The target was a cold-shock domain (CSD)-containing protein with this sequence: MPRGTVKWFNENKGFGFIQQEDGPDVFAHFSEISGEGFKTLAEGDEVEFDIVEGDKGPKATNVVKVG

The starting binder was an antibody Fv: VH: QVQLVQSGAEVKKPGASVKVSCKAFGYTSTYFYLHWVRQAPGQGLEWVGWITPDTGTTNYAQKFQGRVTMTRDTSISTAYMELSRLRSDDTAVYYCARDDLLNEENIIWGQGTMVTVSS VL: DIQMTQSPSSVSASVGDRVTIACRASESVGDDLNWYQQRPGKAPQLLIYAASNLPSGVPSRFSGSGSGTDFTLTINSLQPEDFATYYCQQDSVRGSTFGGGTKLEIK

Co-folded model of the target and the binder:
Amino acid sequence: MPRGTVKWFNENKGFGFIQQEDGPDVFAHFSEISGEGFKTLAEGDEVEFDIVEGDKGPKATNVVKVG
Amino acid sequence: QVQLVQSGAEVKKPGASVKVSCKAFGYTSTYFYLHWVRQAPGQGLEWVGWITPDTGTTNYAQKFQGRVTMTRDTSISTAYMELSRLRSDDTAVYYCARDDLLNEENIIWGQGTMVTVSS
Amino acid sequence: DIQMTQSPSSVSASVGDRVTIACRASESVGDDLNWYQQRPGKAPQLLIYAASNLPSGVPSRFSGSGSGTDFTLTINSLQPEDFATYYCQQDSVRGSTFGGGTKLEIK
């Protein structure tokens, strides 16, 4: 699974971006983060995820915090 | 420019259900919340809930939990709000509003749908 | 739920006047507060987002200020088209709450 570092996440809007080592930033919506309720991420979190092509670039699915 | 067009006015009896549609025209993305907001005659705005068109995830105001269902059909760019077990105090104009995740100033409202509940 | 208390409920003013409308949240909402203008028979229109940001196309006589629990909408030099009802809105992914509205009427 691709790995990345959370670049930023807006808890109020429920979305953010994951920075990849090689490649564009990946859109992440809270509904794709594993867990219950209104899941959040923090800047600097290490995550694993799948990438799908969205209409405005790559977006993450099955997002899991690692470490 | 996105435009939201809602279905026409409805007259319903107490106990019935109503389903209002909201169709998007123009360029649309899947990166938005579609809100439903109602306004009873002479009253203020009341948030009903939102749906994400991408995943179909919903969030309903507590007052409507158990009576409202929000759905969408992405193939025709249309969202729906169904309200069941209607009462006279559900009489209101129901608006859909598109809240763009990537551009906070880009909030588009439909024209509203009058739902009248009377015997 | 967060409660939004708007004051005054109505105000009577003349073209050219300055008007200030207040909105108070029952708990801190940071700057996650919008203002809407609604003309009779029309859908609401976004006037201010994130407490103080003016959308493209909204006249500069409108301004918003505040953060946390206390917010203010100011309208400088009222124009005939500004006579409408104004709503504040706390908005988040967890839910949204509108204030009760302020009706701005011609004196």

Numbering runs sequentially along each chain rather than by an antibody scheme, and residues with no chain label belong to the target. Every structure and change in binding described here was computed, not measured.

The site centered on the aromatic residues F15, F17, F27 and H29 in the target's strands, together with F30 in a helix and F38 in a loop. Polar and charged groups came from N12 and K13 in one loop, D55 and K56 in another, and K59 in a strand. Each step applied its swaps to the running best, initially the starting Fv.

Step 1 swapped heavy-chain T to D at position 52 and N to R at position 106. By the model, the variant was far less likely to bind. Heavy-chain T52 had only grazed H29, and heavy-chain N106 had no lasting contact. The variant could not be placed reliably on the target, and those sparse contacts did not explain the drop.

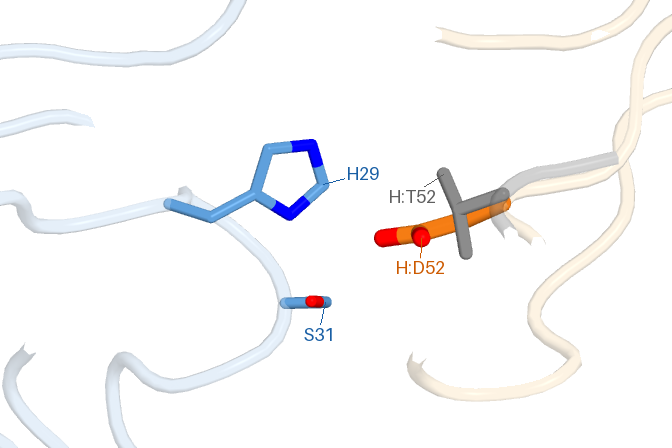
Heavy-chain T to D at position 52, overlaid on the earlier pose near H29 and S31, with the old side chain gray, the new one orange and target residues blue. Here and below, any dashes link polar atoms that lie close in one sampled model; the description keeps to bonds found in a majority of the models.

Step 2 combined heavy-chain T to D at position 52, N to D at position 59 and E to Q at position 104 with light-chain V to T at position 93. Predicted binding became less likely, and the pose shifted. Heavy-chain D52 formed a salt bridge with K59 but sat near the like-charged E32. Heavy-chain D59 lost the asparagine's contact with F38, while heavy-chain Q104 still only brushed K13. Light-chain T93 hydrogen-bonded to H29 and the K13 backbone, giving up the valine's hold on N12, F30 and F38. The new polar contacts apparently did not repay these costs.

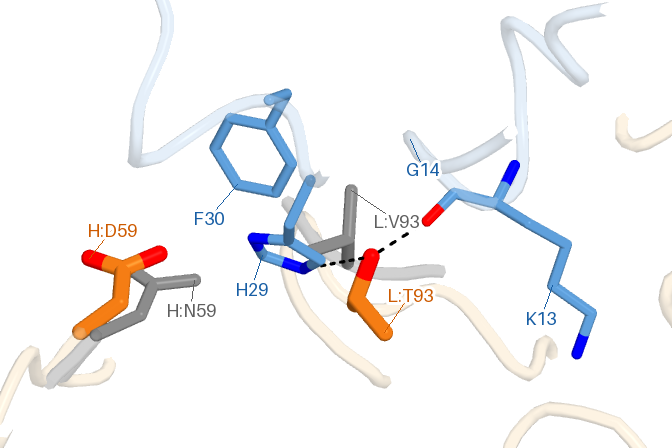
Light-chain V to T at position 93 and heavy-chain N to D at position 59, with the old binder overlaid on the new pose near K13, G14, H29 and F30.

In step 3, heavy-chain S to F at position 29 accompanied light-chain R to V at position 94. The model rated binding far less likely. The serine had rested against K56 and the arginine against F38. A bulky ring might have crowded the lysine's loop, or valine might have been too short, but no dependable structure emerged to show either.

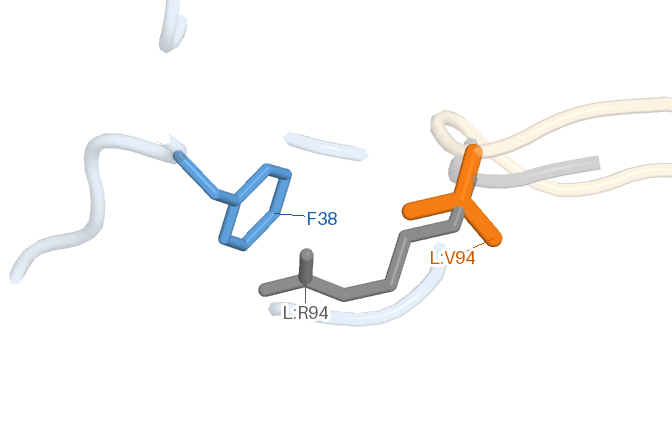
Light-chain R to V at position 94, beside F38.

Step 4 paired heavy-chain D to Q at position 54 with light-chain R to I at position 94. This design was less likely to bind, by the model. Isoleucine kept the contact with F38, but neutral glutamine could not keep the aspartate's salt bridge to K59, and heavy-chain Y31 also lost touch with that lysine. The missing charge was a plausible cause, though it was not tested alone.

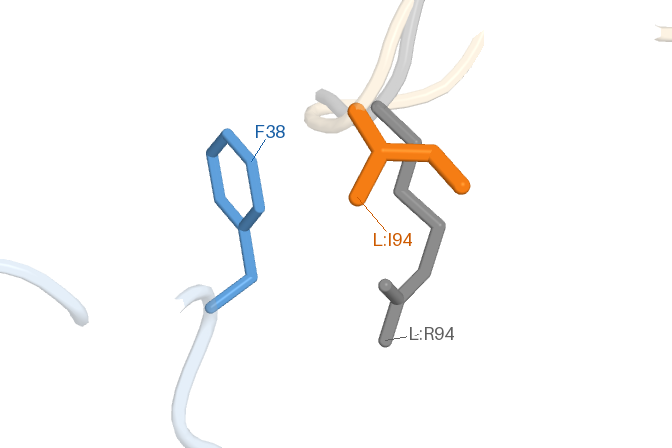
Light-chain R to I at position 94, beside F38.

Step 5 made a single swap, light-chain V to D at position 93. Binding became far less likely in the model. This CDR-L3 valine had nestled against N12, F30 and F38 while its backbone bonded to that of N12. The variant had no trustworthy pose, but burying a carboxylate beside phenylalanines would probably cost it its water without offering a partner.

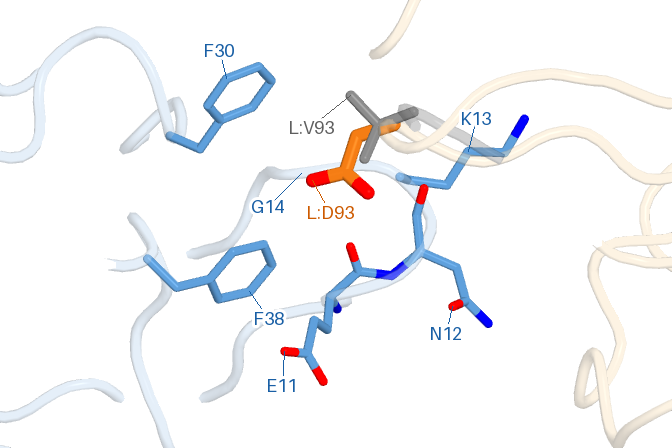
Light-chain V to D at position 93, among E11, N12, K13, G14, F30 and F38.

Step 6 swapped heavy-chain D to E at position 99. The modelled likelihood of binding stayed about the same. Either acid formed a salt bridge with K13. Light-chain D91 gained a bridge to that lysine too, while heavy-chain L102 slipped off F15, so gains and losses may have cancelled. The swap was not kept.

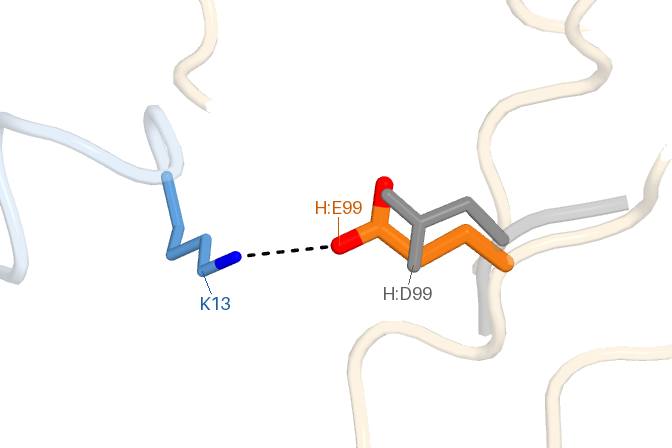
Heavy-chain D to E at position 99, beside K13.

Step 7 brought heavy-chain S to G at position 29 and E to L at position 104. The result was predicted to be less likely to bind. The serine had touched K56, and the glutamate had lain just within reach of K13. Glycine may have loosened CDR-H1, or the acid may have been missed near the lysine, but the new pose was too uncertain to tell.

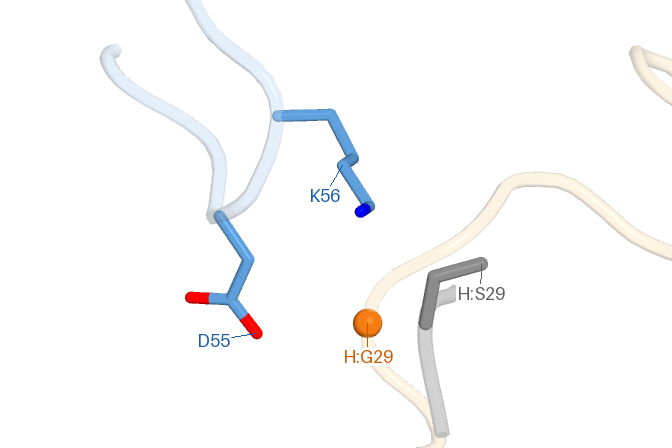
Heavy-chain S to G at position 29, near D55 and K56.

Step 8 swapped heavy-chain Y to R at position 27, S to F at position 29 and Y to F at position 33, plus light-chain R to I at position 94. The model found this far less likely to bind and settled on no clear pose. Heavy-chain Y33 had hydrogen-bonded to H29 and the K13 backbone, which a phenylalanine side chain cannot do. The arginine also replaced a tyrosine lying near the positive K56. Either could have hurt, as could the other swaps.

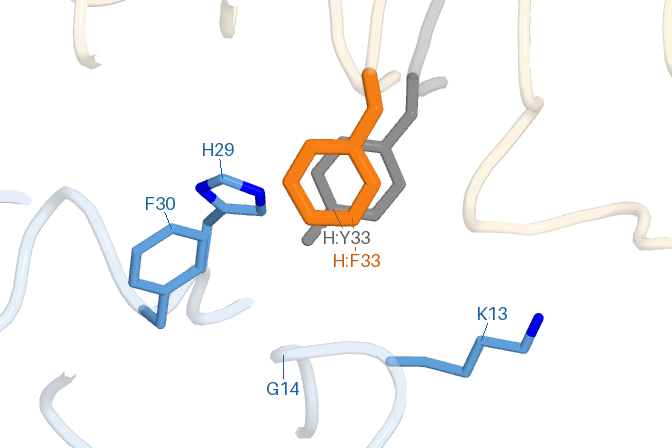
Heavy-chain Y to F at position 33, near K13, G14, H29 and F30.

Step 9 joined heavy-chain S to Q at position 29 and Y to D at position 31 with light-chain D to K at position 32 and D to T at position 91. Binding was far less likely, by the model. Both original heavy-chain residues had touched K56, with the tyrosine also covering F27 and K59, and both light-chain aspartates had bonded to N12. Losing the ring was one possible cause, but no reliable complex was available to inspect.

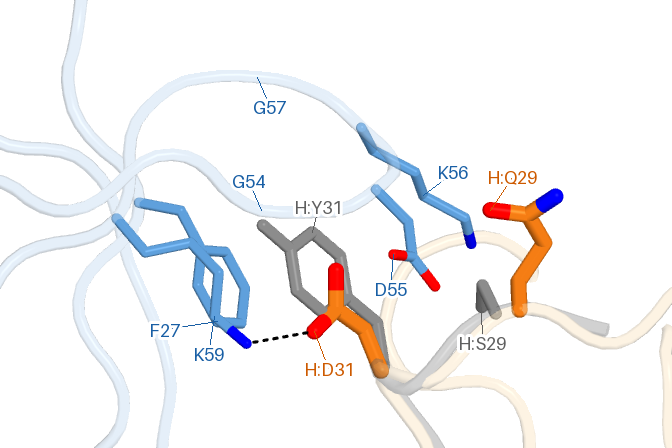
Heavy-chain Y to D at position 31 and S to Q at position 29, near F27, D55, K56 and K59.

Step 10 swapped light-chain D to N at position 32 and D to L at position 91. By the model, this pair was more likely to bind, and it became the running best. Light-chain N32 kept the hydrogen bond and packing with N12, and light-chain L91 kept the backbone bond to it. These unchanged contacts did not explain the gain, although shedding charges beside a neutral asparagine may have made the patch cheaper to bury.

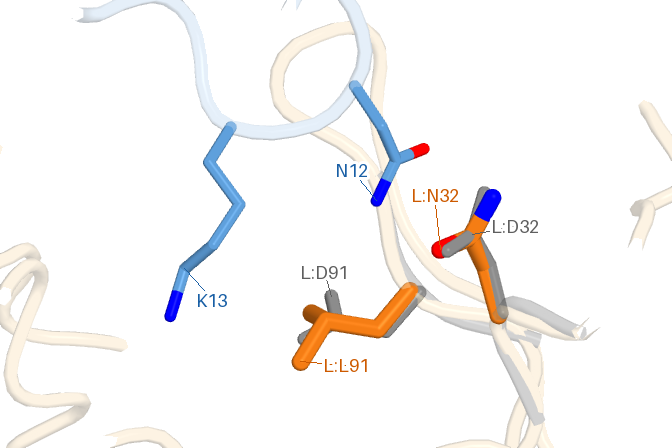
Light-chain D to N at position 32 and D to L at position 91, near N12 and K13.

Step 11 repeated heavy-chain D to E at position 99. Predicted binding became more likely, and the swap was carried forward. In the design from step 10, the aspartate scarcely reached K13, whereas glutamate, one methylene longer, made the salt bridge. Hydrogen bonds also appeared from heavy-chain T30 to K59 and from light-chain S92 to N12. The extra length probably mattered here because there was a bridge to restore, unlike in step 6.

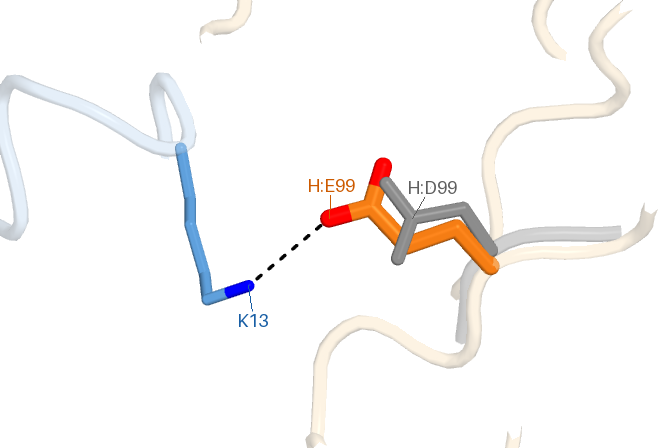
Heavy-chain D to E at position 99, with K13.

Step 12 swapped light-chain N to A at position 32. The model judged the variant less likely to bind. Alanine still touched N12 but lost the hydrogen bond, and the bonds from light-chain L91 and S92 to N12 disappeared as well. This suggested that the polar side chain supported a small network around the target's asparagine.

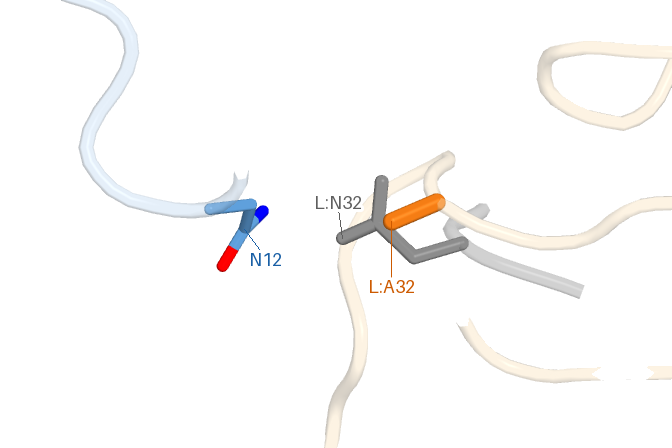
Light-chain N to A at position 32, beside N12.

Step 13 combined heavy-chain T to V at position 57, D to E at position 100 and N to D at position 103 with light-chain S to D at position 92. The design was more likely to bind, by the model, and all four swaps entered the running best. Heavy-chain E100 formed a salt bridge with K56, where the shorter acid had held no stable contact. Light-chain D92 kept a hydrogen bond to N12 and added packing, though light-chain L91 lost its backbone bond. Heavy-chain V57 lay against S31 as threonine had, and heavy-chain D103 stayed unengaged. The new bridge was an appealing explanation, but no variant isolated it.

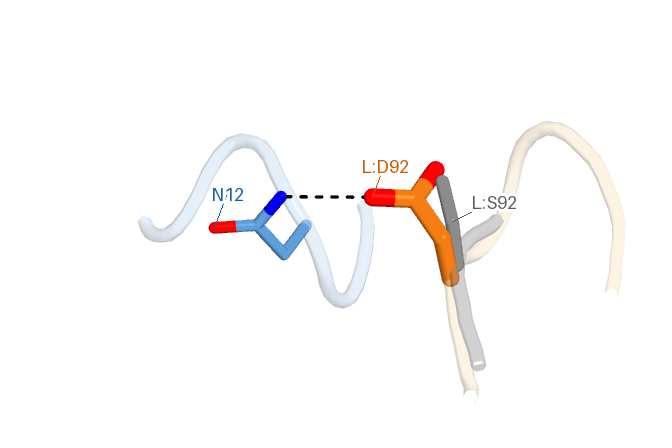
Light-chain S to D at position 92, beside N12.

Step 14 introduced heavy-chain Y to I at position 31, L to F at position 101 and L to T at position 102, with light-chain D to L at position 92. In the model, binding became less likely. Heavy-chain F101 added contact with H29, but heavy-chain I31 lost D55, K56 and the bond to the G57 backbone. Heavy-chain T102 no longer reached K56, heavy-chain T30 let go of D55, and light-chain L92 touched N12 without bonding to it. The aromatic strands stayed covered, so the harm seemed to lie at the target's loops.

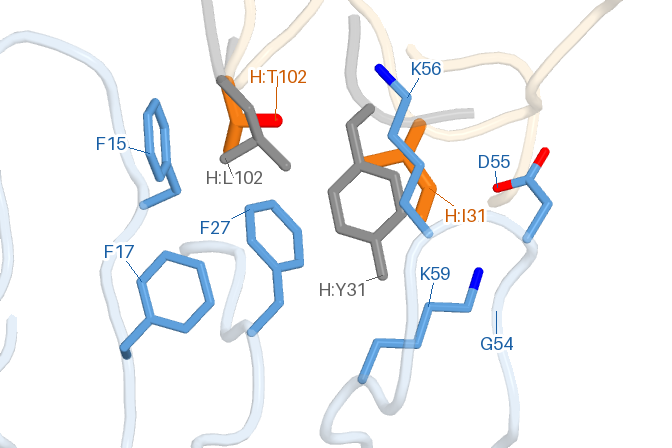
Heavy-chain Y to I at position 31 and L to T at position 102, near F15, F17, F27, D55, K56 and K59.

Step 15 swapped heavy-chain F to Y at position 32. The model left the likelihood of binding essentially unchanged, and the running best stood. Neither ring engaged the target consistently. Nearby, heavy-chain Y27 gained a hydrogen bond to K56 as heavy-chain T30 lost one to K59, apparently an even trade.

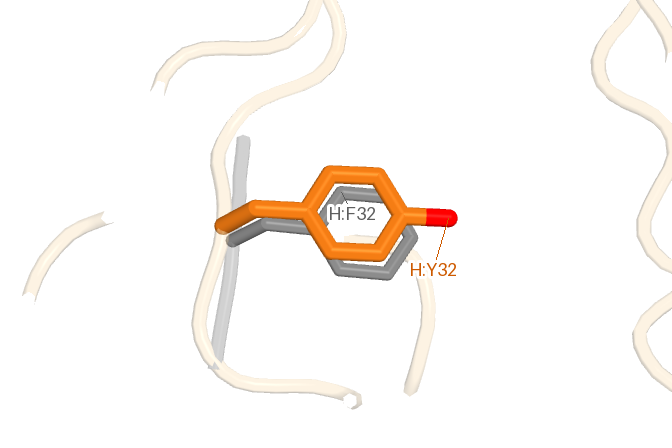
Heavy-chain F to Y at position 32, with no target residue close enough to draw.

Step 16 swapped heavy-chain E to P at position 99. This variant was predicted to be less likely to bind. The salt bridge to K13 vanished, and heavy-chain T30 lost hydrogen bonds to D55 and K59. New contacts with F30, S31 and F38 seemingly did not compensate. Besides removing the charge, proline may have constrained the base of CDR-H3.

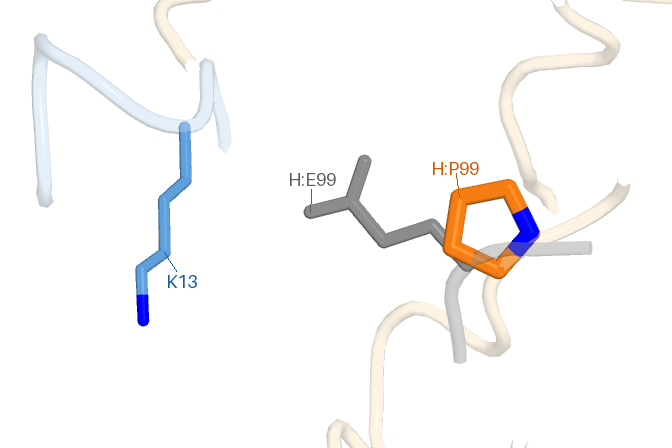
Heavy-chain E to P at position 99, near K13.

Step 17 paired light-chain V to T at position 93 with R to G at position 94. By the model, binding was far less likely. Threonine kept the backbone bond with N12 and added a bond to the E11 backbone, while glycine lost the arginine's bond there. Neither new residue lay against F38, and heavy-chain N59 lost that ring too. Uncovering F38 probably contributed to the large drop.

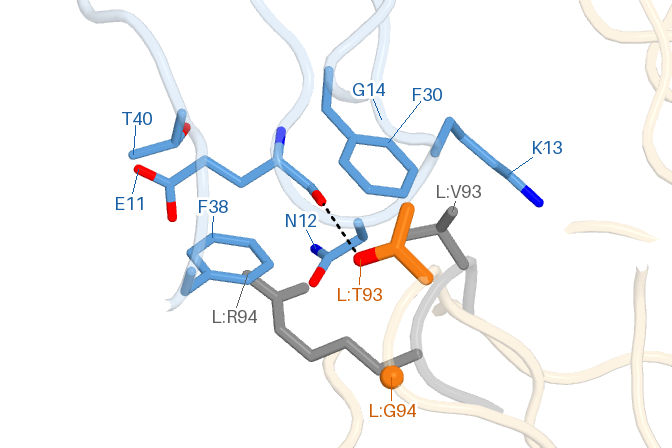
Light-chain V to T at position 93 and R to G at position 94, near E11, N12, K13, F30 and F38.

Step 18 swapped heavy-chain T to Y at position 30, W to V at position 50, V to S at position 57 and L to V at position 101. The model rated the result far less likely to bind. Heavy-chain Y30 traded the threonine's bonds to D55 and K59 for contacts with F27 and K56, and neighboring heavy-chain Y31 lost its grip on D55, K56 and G57. Heavy-chain V50 fell short of F30, which tryptophan had covered, and heavy-chain S57 only skimmed F30 and S31. Heavy-chain V101 still met F15 and F27. Several of these losses may have added together.

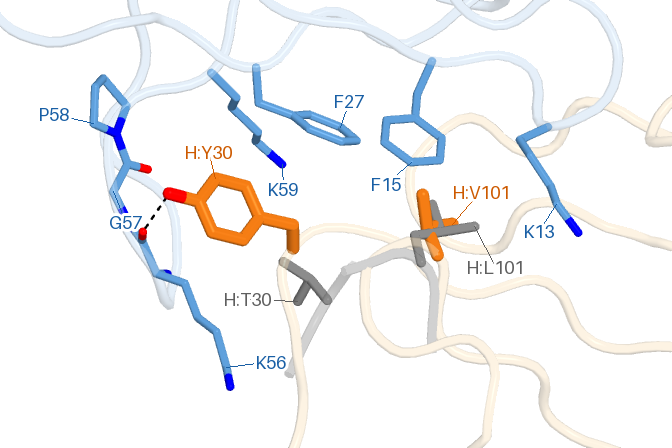
Heavy-chain T to Y at position 30 and L to V at position 101, near F15, F27, K56, G57 and K59.

The overall best carried the swaps from steps 10, 11 and 13 and was far more likely to bind than the starting Fv, by the model, with a confidently predicted interface. Its sequence was: VH: QVQLVQSGAEVKKPGASVKVSCKAFGYTSTYFYLHWVRQAPGQGLEWVGWITPDTGVTNYAQKFQGRVTMTRDTSISTAYMELSRLRSDDTAVYYCAREELLDEENIIWGQGTMVTVSS VL: DIQMTQSPSSVSASVGDRVTIACRASESVGDNLNWYQQRPGKAPQLLIYAASNLPSGVPSRFSGSGSGTDFTLTINSLQPEDFATYYCQQLDVRGSTFGGGTKLEIK

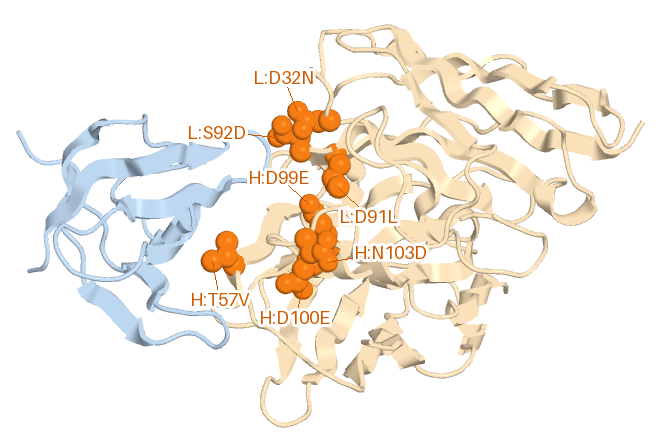
The whole final complex, with the target pale blue, the binder pale orange and side chains that differ from the start as orange spheres.

For this target, the predictions favored nonpolar cover over the aromatic residues: heavy-chain L101 and L102 across F15, F17 and F27, heavy-chain W50 on F30, and light-chain V93 and the long side chain of light-chain R94 against F38. They favored acids long enough to reach the lysines, with heavy-chain E99 at K13, E100 at K56 and D54 at K59. They also favored hydrogen-bonding partners, namely light-chain N32 and D92 for N12, heavy-chain Y33 for H29 and the K13 backbone, and heavy-chain T30 and Y31 for the loop from D55 to G57.

Single swaps argued against aspartate at light-chain position 93, alanine at light-chain position 32 and proline at heavy-chain position 99. Combined swaps suggested, less directly, avoiding smaller replacements for the contacting aromatics and anything that uncovered F38 or loosened the hold on the D55 loop. Negative charge was not favored everywhere, and it seemed least welcome where the binder pressed against the target's phenylalanines.